Client: My target is a YlxR domain-containing protein from Cyanophyceae, possibly just one domain of it: MKTNYRRCLSCRRIAPKSEFLRIIRVHPSKTIQLDQGMGRSAYVCPCASCLKTAQHKNRLGRALKVKIPDDIYDQLWERVKNVS

My starting binder is this nanobody: QVQLVETGGGLVQTGGSLRLSCKASGRTSSINIMGWFRQAPGKERDFVAKIYLEYDVETYADSVKGRFTISRDNASNMVYLLMNNLKPEDTAVYYCAARRPGGIGTRRAENWNYWGQGTQVTVSS

Backbone model:
Amino acid sequence: MKTNYRRCLSCRRIAPKSEFLRIIRVHPSKTIQLDQGMGRSAYVCPCASCLKTAQHKNRLGRALKVKIPDDIYDQLWERVKNVS
Amino acid sequence: QVQLVETGGGLVQTGGSLRLSCKASGRTSSINIMGWFRQAPGKERDFVAKIYLEYDVETYADSVKGRFTISRDNASNMVYLLMNNLKPEDTAVYYCAARRPGGIGTRRAENWNYWGQGTQVTVSS
Repeated sequence: MKTNYRRCLSCRRIAPKSEFLRIIRVHPSKTIQLDQGMGRSAYVCPCASCLKTAQHKNRLGRALKVKIPDDIYDQLWERVKNVS
Repeated sequence: QVQLVETGGGLVQTGGSLRLSCKASGRTSSINIMGWFRQAPGKERDFVAKIYLEYDVETYADSVKGRFTISRDNASNMVYLLMNNLKPEDTAVYYCAARRPGGIGTRRAENWNYWGQGTQVTVSS
């Protein structure tokens, strides 16, 4: 995998990391936040199908090894890009 | 400027089923989430279920997961709550609610913009 490329947790597409929503379990507090921070990270396409899969199948919780607060999903859903 | 009207409440025995309906009217294009809360006597309004209208993404409180189903009919601006395997603990006034885009904390009642009048659900032993 090229430097600065990541894989979507849901559809497994590989792209520059800037194309994804980034969810971080911050080290050492283990709090979950979006976009910036140091710690274990997961990436998902900013599209409804990918986010729905990540949430419904708990892929995000499994990847980050922590229960994901509902507020995180609220923030993610606000960032989904609609296809016109 | 959104009005919500619930129907379908009533008395049912433990293990029974009910379907609640909520009709949204007015400026319904201004809302992006609809959902259900419930309030038992002396308690706060507790989150039950929500659905993102554009994406049909459903979310449930842990206490109702697997028993309750939220759904909608976009053509009629109706949202439904199918409640199966009802328990006495489900006894409450059930409120339909709707929310405008923006903000977080969608499981907290104070963050919702529009409310119905409520419908009583009573589950007898």

Which site are we discussing?

Consultant: A largely helical surface, taking in the target's Ala48, Lys52 and Gln55 and the stretch from Lys67 to Lys81. Numbering is sequential along each chain, with no antibody scheme. Every structure and binding outcome here comes from a prediction model rather than an experiment. Each design is compared with the template, meaning the best so far. The starting nanobody has no reliable pose, so its contacts are unknown.

Client: My colleague thinks N32E/Y55R/T106P/R107L, spanning all the CDRs, binds more poorly than the start. Is that true?

Consultant: Yes, the prediction is worse. This design has no reliable pose either, so contacts cannot explain the difference.

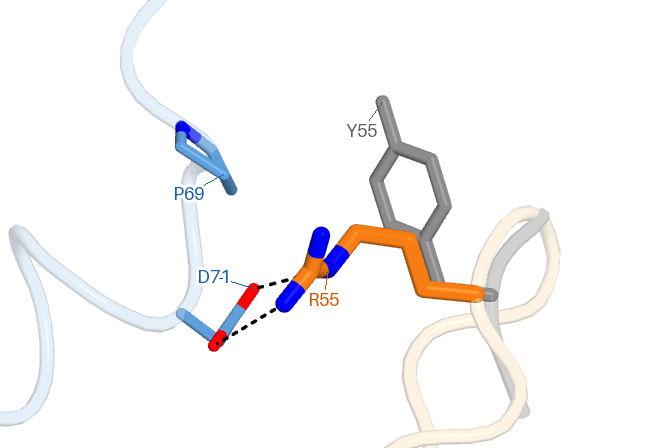
Y55R near target Pro69 and Asp71, with the old binder laid onto the new pose; close-ups show old side chains gray, new ones orange and target residues blue. Throughout, dashed lines are the polar contacts of just the one model drawn; a bond that most other predictions lack is treated as absent in the text.

Client: How does Y52R/Y55F, replacing tyrosines in the starting CDR2, alter recognition?

Consultant: Predicted recognition improves greatly, and this becomes the template. The binder's Arg52 forms salt bridges with target Asp74 and Glu78 and lies against Trp77. Its Phe55 nestles against target Ala48, Trp77 and Val80. A positive charge beside acids and a nonpolar ring on a greasy patch both make sense, though their contributions cannot be separated.

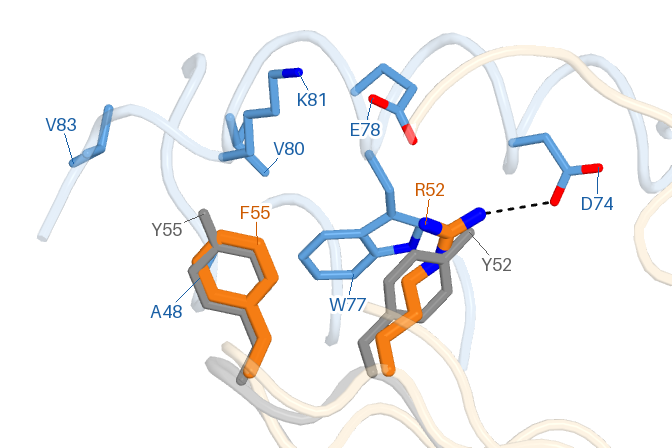
Y52R/Y55F with target Ala48, Asp74, Trp77, Glu78 and Val80.

Client: What happens with S30G/N32R/G102S/I104T? The binder's Ser30 has no lasting contact, Asn32 and Gly102 graze target Glu78, and Ile104 rests on target Asp71, Asp74 and Gln75.

Consultant: Predicted binding weakens. Of the new residues, only Ser102 even brushes the target. The binder's Arg99 gains a salt bridge to target Glu78 and Arg52 a hydrogen bond to the target's Asp74 backbone. However, binder Arg52 loses Glu78, Lys50 loses Asp70 and Gly105 loses Asp71, which probably costs more.

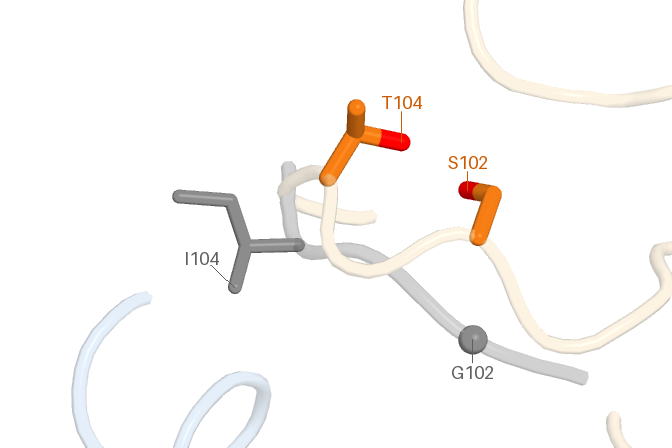
I104T/G102S, with the old binder laid onto the new pose and no target residue close enough to draw.

Client: N32Y/R52V/G102F/T106A changes the binder residues grazing target Glu78, the bridging Arg52, and Thr106, which hydrogen-bonds to target Asp70 and Asp74. Is it poorer, as my colleague suspects?

Consultant: Yes, far poorer in the prediction, with no dependable pose. Valine and alanine cannot replace those polar side-chain bonds, a plausible cause.

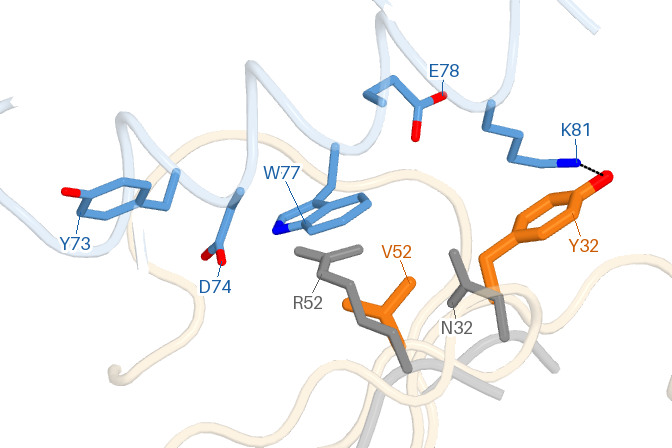
R52V/N32Y near target Asp74, Trp77, Glu78 and Lys81.

Client: How does R52D/G103A affect recognition? The binder's Arg52 pairs with target Asp74 and Glu78, while Gly103 just reaches Asp74.

Consultant: Modelled recognition worsens sharply, and no clear pose remains. Aspartate would face acids that repel it, although the alanine may contribute too.

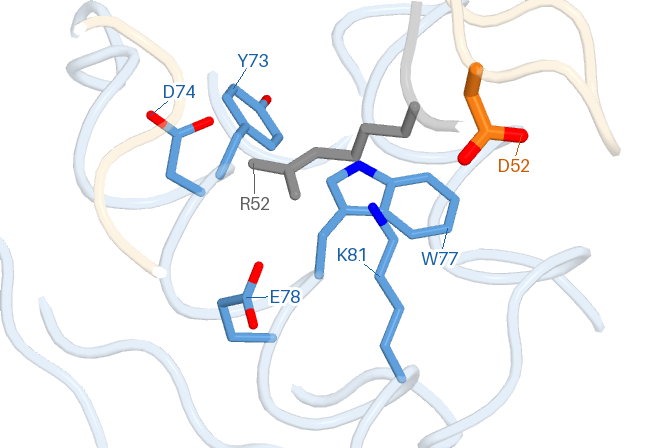
R52D near target Asp74, Trp77 and Glu78.

Client: And if we go with V57P/R107D? The binder's Val57 leans on target Trp77, and Arg107 pairs with target Asp70.

Consultant: Expected binding gets much weaker, without a settled pose. Proline may distort CDR2, and the aspartate again puts acid against acid.

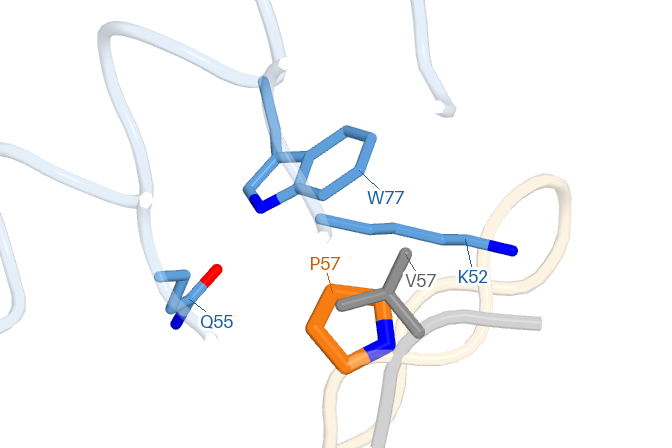
V57P near target Lys52, Gln55 and Trp77.

Client: Next is P101G/I104T/G105R/W112Y. The binder's Pro101 and Trp112 lack steady contacts, Ile104 rests on target Asp71, Asp74 and Gln75, and Gly105's backbone bonds to Asp71 and Asp74. Is my colleague right to expect poorer binding?

Consultant: No, it is predicted to bind more strongly and becomes the template. The binder's Thr104 sits on target Asp74 and Gln75, Arg105 keeps the backbone bonds, Gly101 brushes target Lys81, and Tyr112 stays clear. Salt bridges appear from binder Glu54 to target Lys81 and binder Asp62 to target Lys67, and binder Gly103's backbone bonds to target Glu78. Binder Arg107 loses its salt bridge. CDR3 may be settling differently, but no single mutation earns the credit; I104T also appears in an earlier, weaker design.

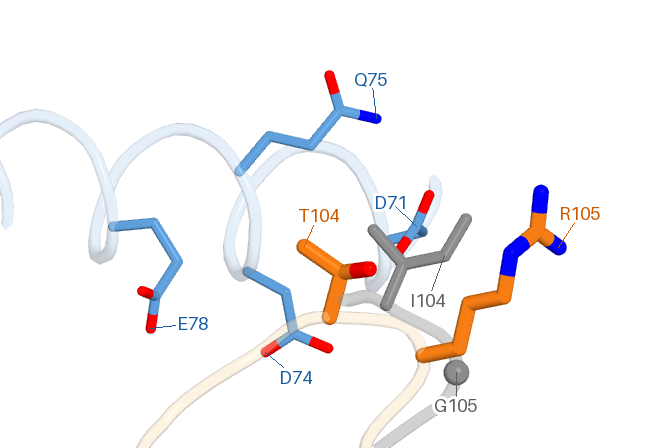
I104T/G105R with target Asp71, Asp74, Gln75 and Glu78.

Client: How does F55Y/G102R/G103L/R105D change recognition? The binder's Phe55 covers the nonpolar patch, Gly102 skims target Glu78 and Lys81, and Gly103 and Arg105 bond to target acids through their backbones.

Consultant: Predicted recognition is far worse, with no trustworthy pose. Tyrosine's hydroxyl may suit the patch poorly, bulk may disturb the glycine turn, and aspartate brings negative charge toward acids.

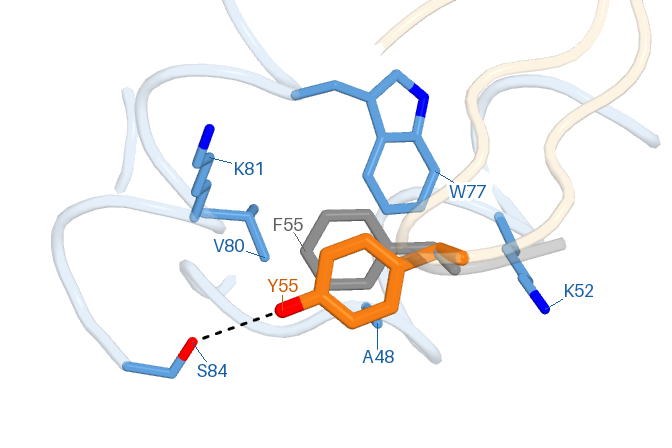
F55Y near target Ala48, Trp77, Val80 and Lys81.

Client: What happens with D56E/V57D/T59M/G103S? The binder's Asp56 grazes target Lys52, Val57 lies on Lys52 and Trp77, Thr59 skims Gln55 and Asp70, and Gly103 bonds to Glu78.

Consultant: Computed binding falls steeply, and the pose becomes uncertain. A charge replacing valine against tryptophan is one likely cost, and losing the flexible glycine another.

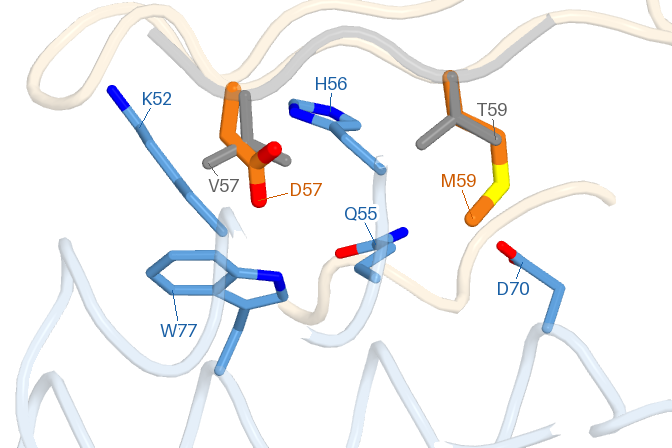
V57D/T59M near target Lys52, Gln55, Asp70 and Trp77, with the variant laid onto the earlier pose.

Client: My colleague expects poorer binding from D56F/E58R. The binder's Asp56 and Glu58 only brush target Lys52 and His56, respectively. Is that so?

Consultant: Yes, the prediction is much poorer. Neither new residue holds a contact, binder Glu54 loses its bridge to target Lys81, and binder Val57 leaves target Lys52. These peripheral acids may help position CDR2 near the target's lysines.

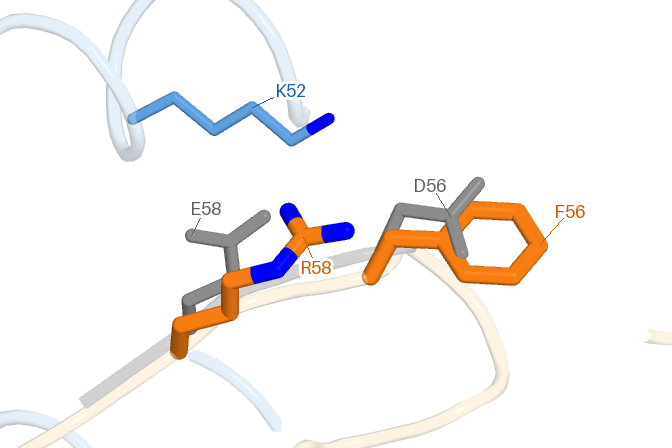
D56F/E58R near target Lys52.

Client: How does G102Y/T104Y alter recognition? The binder's Gly102 skims target Glu78 and Lys81, and Thr104 sits on target Asp74 and Gln75.

Consultant: It worsens greatly in the model, leaving no reliable pose. The rings may be too large where CDR3 runs close to the helix.

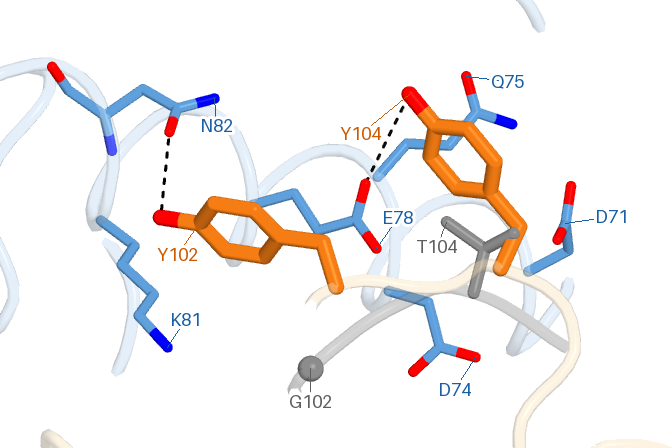
G102Y/T104Y near target Asp74, Gln75, Glu78 and Lys81.

Client: What about E58Y/T59S/T104G/T106I? The binder's Glu58 and Thr59 touch the target lightly, Thr104 sits on target Asp74 and Gln75, and Thr106 hydrogen-bonds to Asp74.

Consultant: Predicted binding is much weaker, with the pose unresolved. Glycine gives up packing and isoleucine lacks threonine's hydroxyl, so the hold around target Asp74 probably suffers.

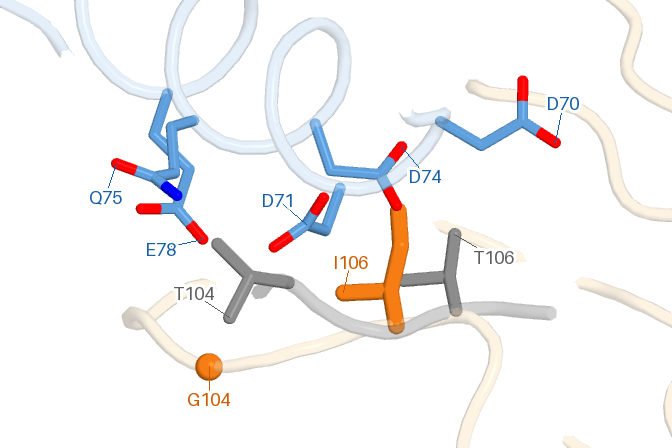
T104G/T106I near target Asp70, Asp74 and Gln75.

Client: T59D/T106A replaces the binder threonine skimming target Gln55 and Asp70, and the one bonded to target Asp74. Is it poorer, as my colleague thinks?

Consultant: Yes, far poorer by prediction, and no firm pose emerges. Every design removing the binder's Thr106 hydroxyl fares badly, suggesting it matters, but here Asp59 could also repel target Asp70.

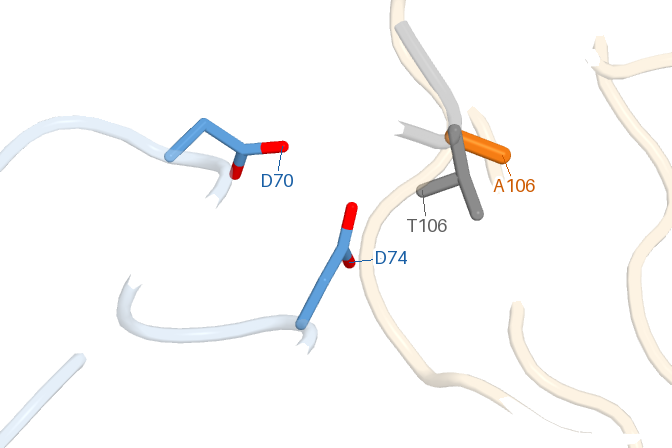
T106A near target Asp70 and Asp74, with the variant laid onto the earlier pose.

Client: How does D56H/G102S/R105T/R107Q affect recognition? The binder's Asp56 and Gly102 make glancing contacts, Arg105's backbone bonds to target Asp71 and Asp74, and Arg107 lies on target Asp70.

Consultant: Predicted recognition worsens. Thr105 keeps the backbone bonds, and new hydrogen bonds join the binder's His56 backbone to target Lys52, Ser102 to Glu78, and Gln107 to Asp70. Yet binder Arg52 loses its salt bridge to target Glu78, as does binder Glu54 to target Lys81. The added bonds apparently cannot make up for those charge pairs.

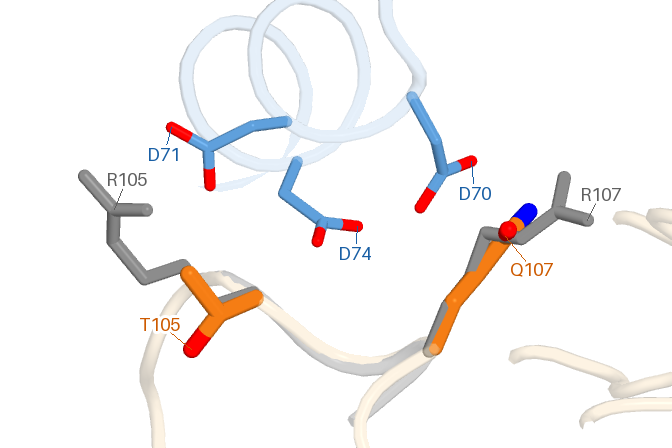
R105T/R107Q with target Asp70, Asp71 and Asp74.

Client: What happens with R52K/E54Y/D56N/R107K? The binder's Arg52 bridges target Asp74 and Glu78, Glu54 pairs with Lys81, Asp56 grazes Lys52, and Arg107 lies on Asp70.

Consultant: Expected binding drops sharply, with no convincing pose. Lysine keeps the charge but lacks arginine's broad, flat bonding group. Removing the binder's acids could matter just as much.

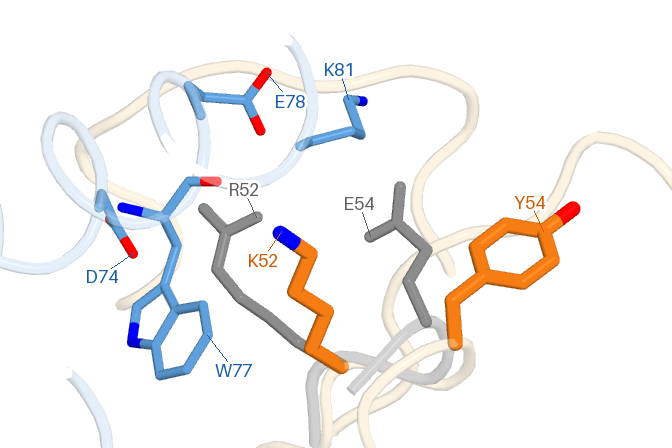
R52K/E54Y near target Asp74, Trp77, Glu78 and Lys81, with the variant laid onto the earlier pose.

Client: R52Y/E54N/F55L/V57I changes the binder residues bridging to target Asp74, Glu78 and Lys81 and packing around Trp77. Does it bind more poorly, as my colleague believes?

Consultant: Yes, the model rates it far lower and cannot place it reliably. Those salt bridges become impossible, and leucine and isoleucine may fit differently despite being nonpolar.

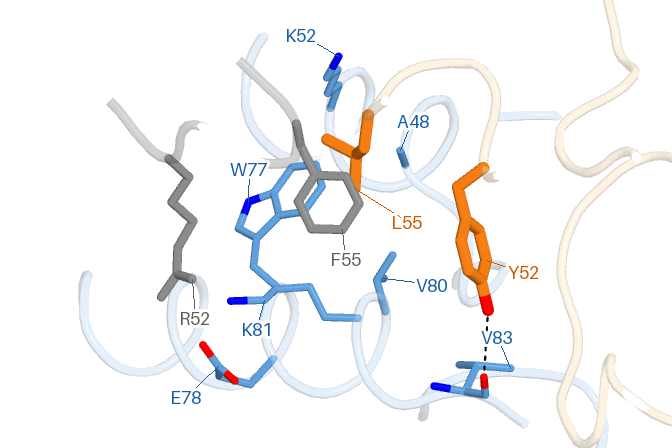
R52Y/F55L near target Ala48, Trp77, Glu78 and Val80.

Client: How does V57S/T104I/R105G/R107G alter recognition? The binder's Val57 lies on target Lys52 and Trp77, while the CDR3 residues contact target Asp70, Asp71, Asp74 and Gln75.

Consultant: Computed recognition is far worse, without a clear pose. The binder's Ile104 and Gly105 work in an earlier template, so suspicion falls more on the packing lost at 57 and 107.

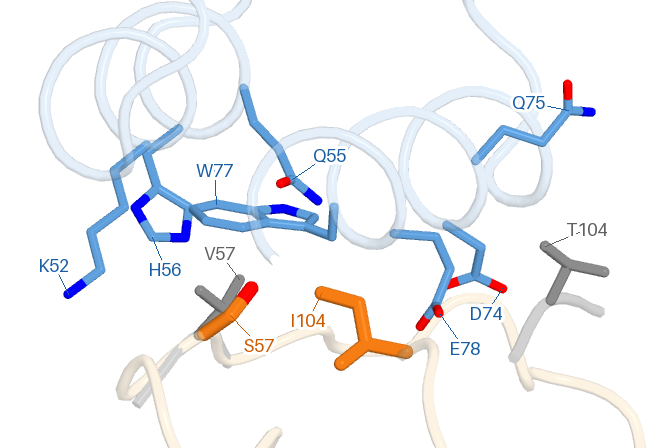
V57S/T104I near target Lys52, Asp74, Gln75 and Trp77, with the variant laid onto the earlier pose.

Client: What if we go with F55E/G102A/G103K/R105Y? The binder's Phe55 covers the nonpolar patch, Gly102 and Gly103 meet target Glu78, and Arg105's backbone bonds to target Asp71 and Asp74.

Consultant: Predicted binding gets much weaker, and the pose is undetermined. Glutamate would be costly to bury against target Trp77 and Val80, and replacing the glycines may strain CDR3.

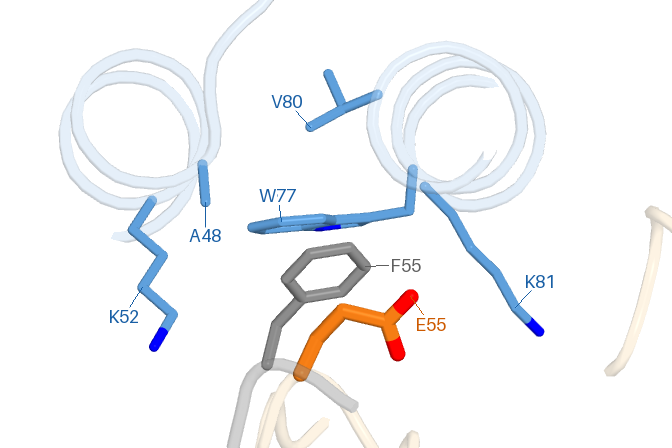
F55E near target Ala48, Trp77 and Val80.

Client: N32K/I33L changes CDR1 residues with no steady target contact. Is my colleague right that it binds more poorly?

Consultant: No, predicted binding is stronger, and it becomes the template. The binder's Lys32 merely brushes target Lys81 and Leu33 makes no lasting contact, but Arg107 regains its salt bridge to target Asp70. The benefit may be indirect; the mutated residues' own contacts do not explain it.

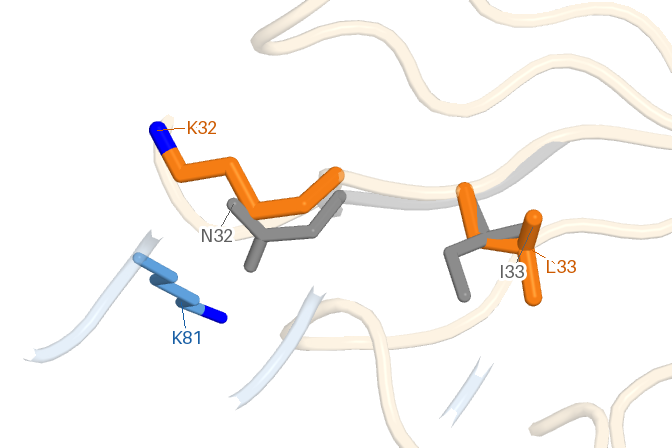
N32K/I33L near target Lys81.

Client: Which design is best overall?

Consultant: That last one, which carries N32K/I33L/Y52R/Y55F/P101G/I104T/G105R/W112Y. It is predicted to bind far better than the start, with moderate confidence in the interface. Its sequence is: QVQLVETGGGLVQTGGSLRLSCKASGRTSSIKLMGWFRQAPGKERDFVAKIRLEFDVETYADSVKGRFTISRDNASNMVYLLMNNLKPEDTAVYYCAARRGGGTRTRRAENYNYWGQGTQVTVSS

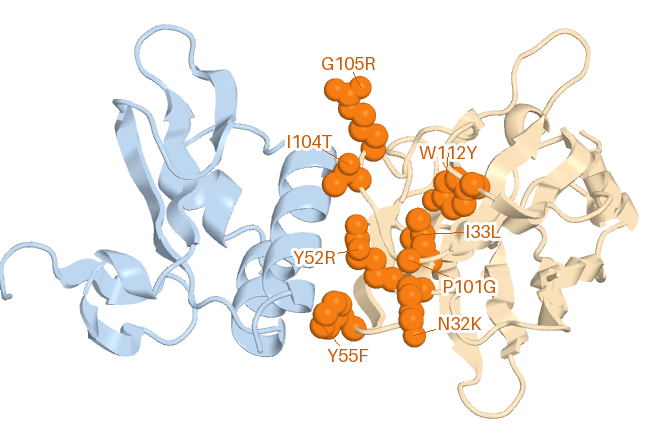
The final complex, with the target pale blue, the binder pale orange and side chains that differ from the start as orange spheres.

Client: So what does this target want from a binder?

Consultant: The predictions favor positive side chains facing its acids: binder Arg52 at Asp74 and Glu78, Lys50 at Asp70 and Asp74, and Arg107 at Asp70. They favor nonpolar packing around target Trp77 from binder Phe55 and Val57, and acids at binder 54 and 62 for target Lys81 and Lys67. In CDR3 they favor glycines at 102 and 103, a modest side chain at 104, backbone bonding at 105 and a hydroxyl at 106 for target Asp74.

They disfavor acids at binder 52 or 107, charges at 55 or 57, bulk at 102 through 104, and stripping the acids from the edge of CDR2. Since every design combines mutations, each preference at a single position remains an inference.